# Side-chain changes in a minibinder against UPF0301 protein MOPEL_073_01510

The binder covered a largely hydrophobic surface of strands, loops and short helices, edged with acidic residues, on the UPF0301 protein MOPEL_073_01510 from Actinomycetota. The starting design had 86 residues. All structures, and every gain, loss or lack of effect described here, were computed rather than measured.

Target sequence: MNPSTNLAGRLLVAAPGTGGDVFHRGVVLVLHHDEDGAHGLVLNKPIEADVSTVLPAWQEHVVAPGRLFQGGPVGLDTALGLVRLEHDDAGEALGILPLFDRIGVIDLDAPPEIVVPHVSAVRVFAGYSGWSSGQLEDELEAGAWFVVDARPGDPFVPVPEIVWSMVLRRAGGTLAWLATYPEDPRLN

Starting binder sequence: SFRFREGADGRYTPVNAFNPFLKLRYGGVTEEERRDFRRARARLQDLIRSGAPPAEQVRVLREFIEKHPESSLVRRARAYIRAIEQ

Co-folded model of the target and the binder:
Amino acid sequence: MNPSTNLAGRLLVAAPGTGGDVFHRGVVLVLHHDEDGAHGLVLNKPIEADVSTVLPAWQEHVVAPGRLFQGGPVGLDTALGLVRLEHDDAGEALGILPLFDRIGVIDLDAPPEIVVPHVSAVRVFAGYSGWSSGQLEDELEAGAWFVVDARPGDPFVPVPEIVWSMVLRRAGGTLAWLATYPEDPRLN
Amino acid sequence: SFRFREGADGRYTPVNAFNPFLKLRYGGVTEEERRDFRRARARLQDLIRSGAPPAEQVRVLREFIEKHPESSLVRRARAYIRAIEQ
Repeated sequence: MNPSTNLAGRLLVAAPGTGGDVFHRGVVLVLHHDEDGAHGLVLNKPIEADVSTVLPAWQEHVVAPGRLFQGGPVGLDTALGLVRLEHDDAGEALGILPLFDRIGVIDLDAPPEIVVPHVSAVRVFAGYSGWSSGQLEDELEAGAWFVVDARPGDPFVPVPEIVWSMVLRRAGGTLAWLATYPEDPRLN
Repeated sequence: SFRFREGADGRYTPVNAFNPFLKLRYGGVTEEERRDFRRARARLQDLIRSGAPPAEQVRVLREFIEKHPESSLVRRARAYIRAIEQ
């Protein structure tokens, strides 16, 4: 795979007609993308559960609203921690896996007191999004997603309801117009 | 795509369960090592929360290292020890 098709670190913004479940008006941060597929986390879908229901030690360290987020439909019995690193070389020996742009994944079994000094933000996701080989490329060609540049704060926005429209407005042009699209699918 | 149509009454079903983050997190360790390290970290968390002396906290990690001296997790356990002793 060449660099022009690697979407790691970018956002996939669901087109207004893209339906169903967690992806409806979803914004996906791509964590990994190669010829074997892609993985990502839906950033803007909190669920009706505080982090403490599964990870009490982490509750006081996560950013608002302090809830679990559904990162996708795969592995819903698995919790994934997304963090913003305090600096570029933070904490790898402690189990922090750096990905890109001071974004990393943490091992939530680690005691927070050891890990948290190396990070400036934490959000916990139940499940993740996965694409098999060629699948994301096919979905992009079909117009299901718009690709938008990410900013470091996007995964940690405290008001997830605004994220879909916020990233579209930021992208400008035709995408900014789409940010006003009615949420009710029947008005499409 | 079929993934977008698994909305209200469907289930998202992985057609290929490839996940490099899960592999990287647990790659190269045995199930026993992974289980023992999880237990050690849970005990460590309890000790930290209760205010136990650093020496007691470190002992938990040393016991893991002694039992699994060839584990790739030893490097992480030693990093925890250094963090506790700072």

Binder helix 1 lay against target L31, H32, H39, L97 and L99. Helices 2 and 4 covered target L94, P111 and I114, and their arginines paired with target D107 and D109. Each round tested a change against the baseline, the best design up to that point.

## 1. A79V

A79, in binder helix 4, rested against target A93 and L94. The predicted effect of valine was strongly negative. The variant had no reliable pose, possibly because a branched side chain needed more room than this close approach allowed.

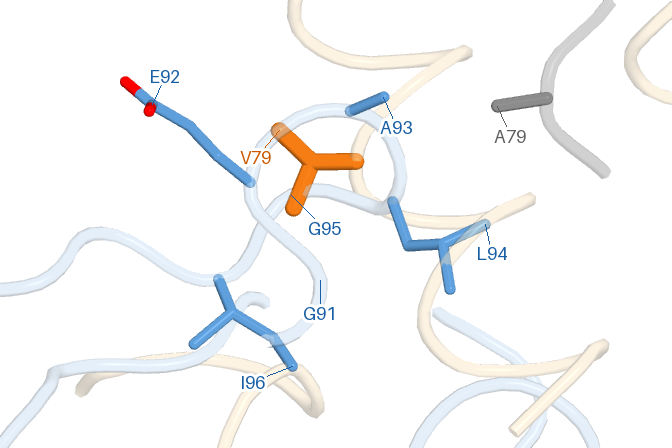
A79V overlaid on the baseline pose near target A93 and L94, with the old side chain gray, the new one orange and target residues blue. The close-ups each come from a single predicted structure, whose polar contacts are dashed; the discussion ignores those that don't recur across predictions.

## 2. P20E

P20, in binder helix 1, lay against target H32 and H39. Glutamate had a large negative predicted effect, and the binder could not be placed with confidence. Proline's compact ring may have provided both packing and backbone rigidity that a flexible, charged residue lacked.

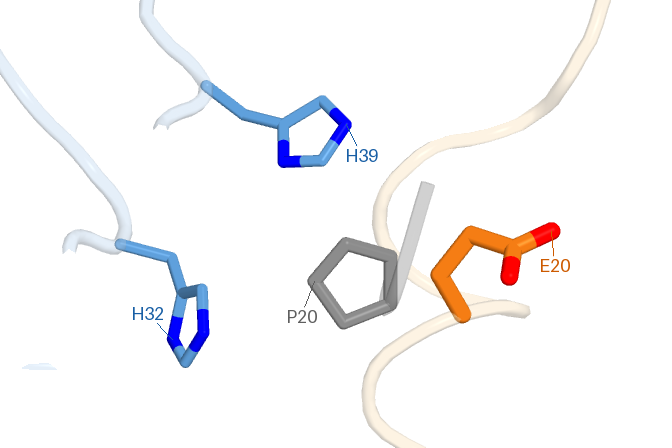
P20E overlaid on the baseline pose beside target H32 and H39.

## 3. G7Q

The binder loop residue G7 had no consistent contact with the target. With glutamine, the predicted effect was neutral. Q7 also stayed clear, which probably explained the tolerance, although the pose shifted and binder F21 lost target L97. The change was not kept.

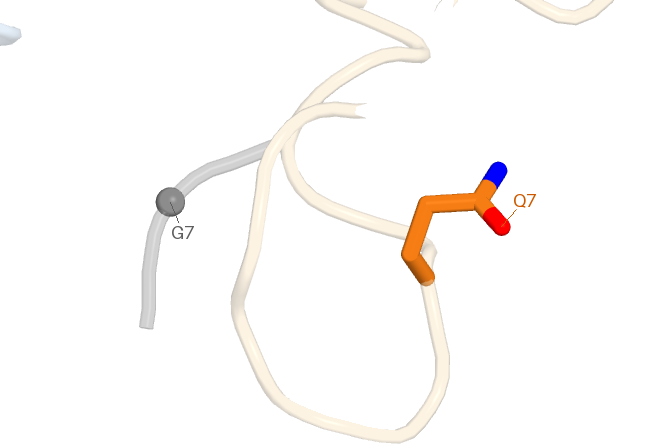
G7Q in the variant's pose, with no target residue near enough to draw.

## 4. I48H

I48, in binder helix 2, packed against target P111, E113 and I114. For histidine, the prediction was sharply negative. No dependable pose emerged, suggesting that a flat, polar ring was a poor substitute for aliphatic packing here.

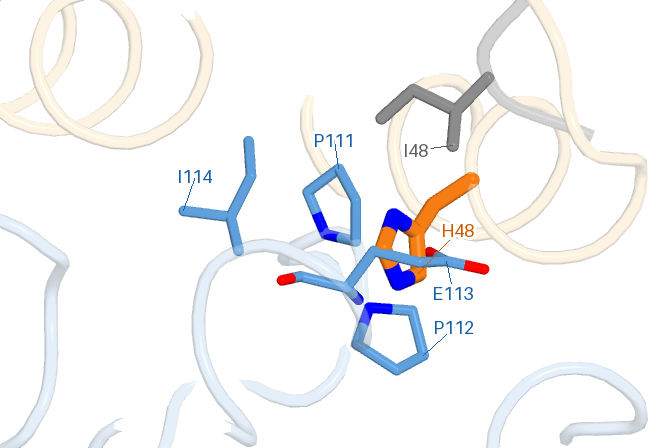
I48H overlaid on the baseline pose near target P111, E113 and I114.

## 5. A83V

A83, in binder helix 4, only grazed target I114. Enlarging it to valine was strongly negative in the prediction and left the binding mode uncertain. Such light contact did not explain the result, though space may have been tight.

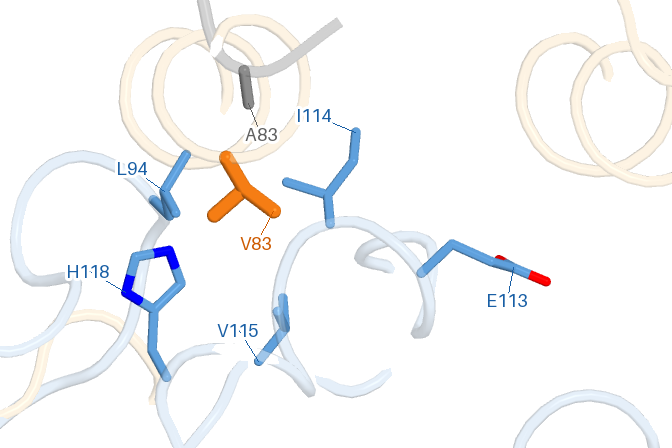
A83V overlaid on the baseline pose near target L94, I114 and H118.

## 6. A83K

The same binder alanine, at the edge of target I114, was replaced by lysine. The predicted effect was again strongly negative, with no trustworthy pose. Since both a branched hydrophobe and a flexible cation fared badly, added size was the simplest shared explanation.

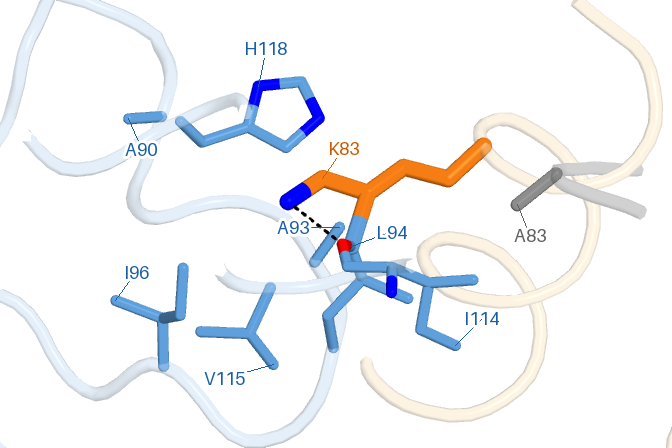
A83K with target A93, L94, I114 and H118.

## 7. Y80M

Y80, in binder helix 4, spanned target L94, P111 and I114. Methionine produced a large negative predicted effect. The complex was no longer modelled reliably, perhaps because a thin, flexible chain could not cover these residues as the broad ring had.

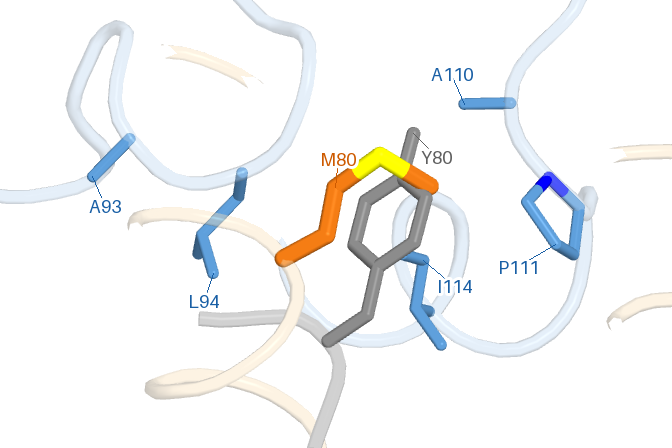
Y80M with target L94, P111 and I114.

## 8. R25H

R25, in binder helix 1, made no stable target contact in the starting design. The predicted effect of histidine was negligible. H25 packed against target G95 and D107 and hydrogen-bonded to the G95 backbone. In the shifted pose, binder L24 reached target L97 and binder Y80 hydrogen-bonded to the target L94 backbone, while binder F21 left target H32. The added contacts brought no net advantage, and arginine was retained.

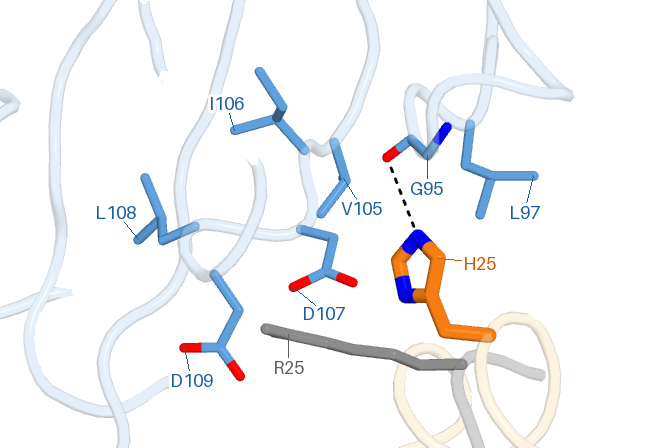
R25H with target G95, L97 and D107.

## 9. R3K

R3, in a binder loop, had no persistent partner on the target. Lysine left the prediction essentially unchanged. K3 merely brushed target L76 and D77, and as the pose moved, binder F21 traded target H32 and L97 for L80. A charge-conserving swap at the periphery probably mattered little, and it was not adopted.

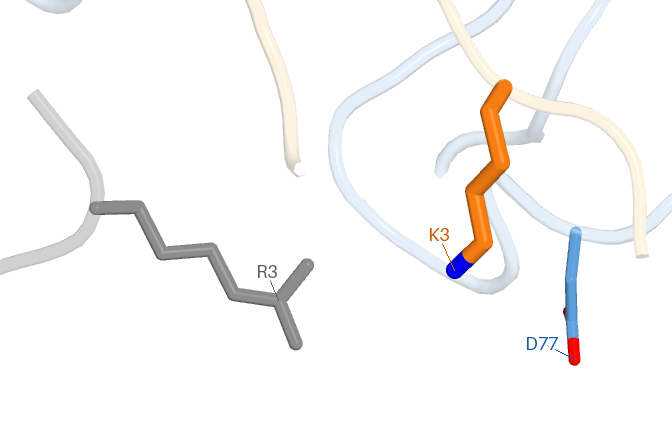
R3K in the variant's pose beside target D77.

## 10. Y80H

Binder Y80, covering target L94, P111 and I114, was next changed to histidine. The predicted effect was heavily negative, and the binder's placement became unreliable. Together with the methionine result, this suggested that neither hydrophobicity nor a small ring sufficed, and that tyrosine's size and shape mattered.

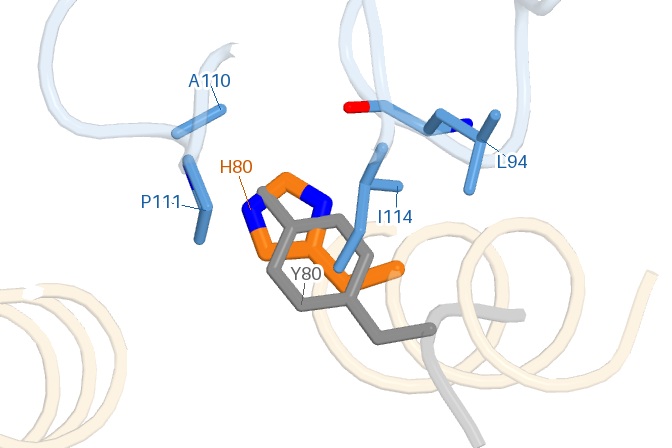
Y80H overlaid on the baseline pose near target L94, P111 and I114.

## 11. R41Q

R41, in binder helix 2, formed salt bridges with target D107 and D109 and packed against D109. Glutamine had a strongly positive predicted effect, and this variant became the baseline. Q41 hydrogen-bonded to D107 and still lay against D109. The pose shifted, bringing binder F21 onto target L80 and away from H32, and binder Q45 onto target P112. With binder R38 and R76 also facing these aspartates, a shorter, neutral donor may have eased crowding of positive charge.

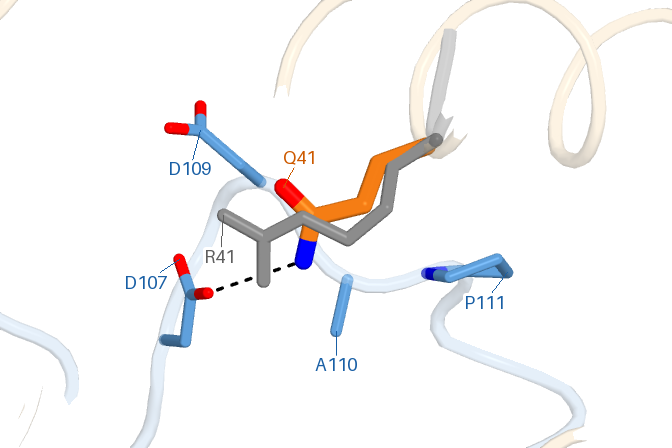
R41Q with target D107 and D109.

## 12. I48R

Binder I48, which sat on target P111, E113 and I114, was replaced by arginine. A large negative predicted effect followed, and no convincing pose was found despite the chance of pairing with E113. As with histidine, the loss of compact nonpolar packing was the likely cause.

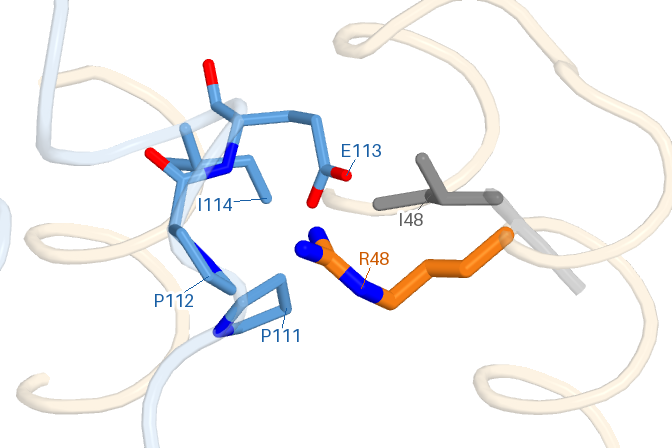
I48R overlaid on the baseline pose near target P111, E113 and I114.

## 13. L22Y

L22, in binder helix 1, did not engage the target consistently. Tyrosine was neutral in its predicted effect. The pose moved, but Y22 found no lasting partner either, so the position probably lay outside the interface. Leucine stayed.

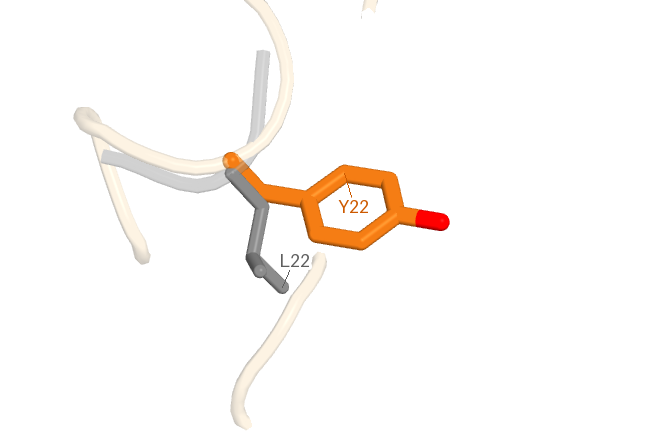
L22Y, with no target residue close enough to draw.

## 14. R25M

In the R41Q baseline, binder R25 packed against target D107 and formed salt bridges with D107 and D109. The predicted effect of methionine was clearly positive, and the change was carried forward. M25 lay across target L97, V105, I106 and D107. Binder N19 gained a hydrogen bond to target T78, binder Y26 reached target D107, and binder L44 reached target I114, while binder Q45 lost target P112. Methionine probably suited this hydrophobic patch better than arginine or histidine, although histidine had been tested on a different baseline.

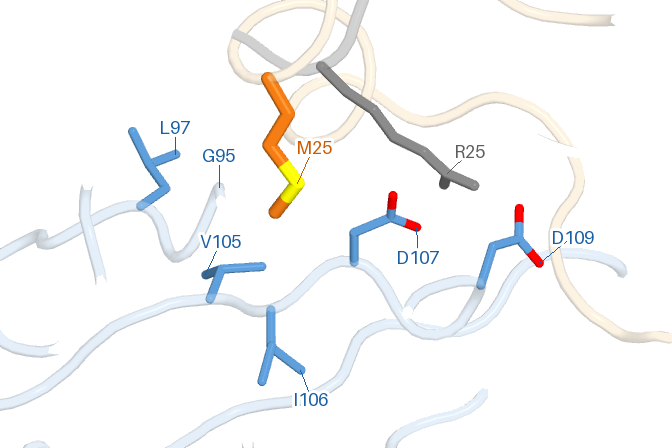
R25M with target L97, V105, I106 and D107.

## 15. A17P

A17, in a binder loop, packed against target D77 and T78, and its backbone hydrogen-bonded to T78. For proline, the predicted effect was plainly negative, so alanine remained. P17 held no steady contact, and binder F21 lost target H39. Proline lacks a backbone NH and restricts the chain, either of which could have disturbed the loop's fit.

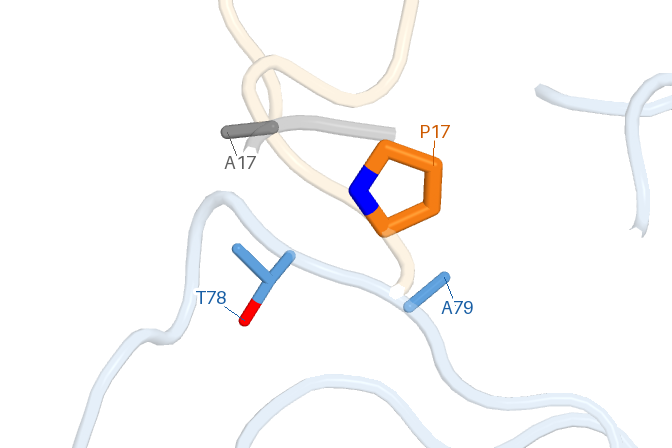
A17P in the variant's pose beside target T78 and A79.

## Final design and target preferences

The best design carried R25M+R41Q. It was predicted to be far better than the start, with a confidently modelled interface.

Final binder sequence: SFRFREGADGRYTPVNAFNPFLKLMYGGVTEEERRDFRRAQARLQDLIRSGAPPAEQVRVLREFIEKHPESSLVRRARAYIRAIEQ

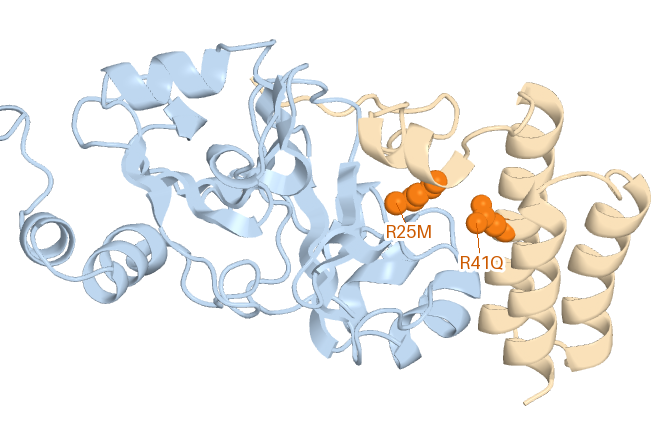
The final complex, with the target pale blue, the binder pale orange and the changed side chains M25 and Q41 as orange spheres.

The predictions favored compact nonpolar packing from binder I48 and a broad aromatic ring from Y80 over target P111 and I114, with small alanines at binder positions 79 and 83. Binder P20 suited the surface near target H39, and A17 suited the loop at target T78. Binder F2, F4, V15 and F21 supplied further hydrophobic contacts but were not varied. Binder positions 3, 7 and 22 tolerated the changes tried.

Around target D107 and D109, the predictions favored a neutral hydrogen-bond donor at binder position 41 and a flexible hydrophobe at 25 reaching target L97 and V105, with binder R38 and R76 still providing salt bridges. They argued against surrounding those aspartates with further arginines, and against polar or charged residues at binder position 48, smaller side chains at 80, added bulk at 79 or 83, glutamate at 20 and proline at 17.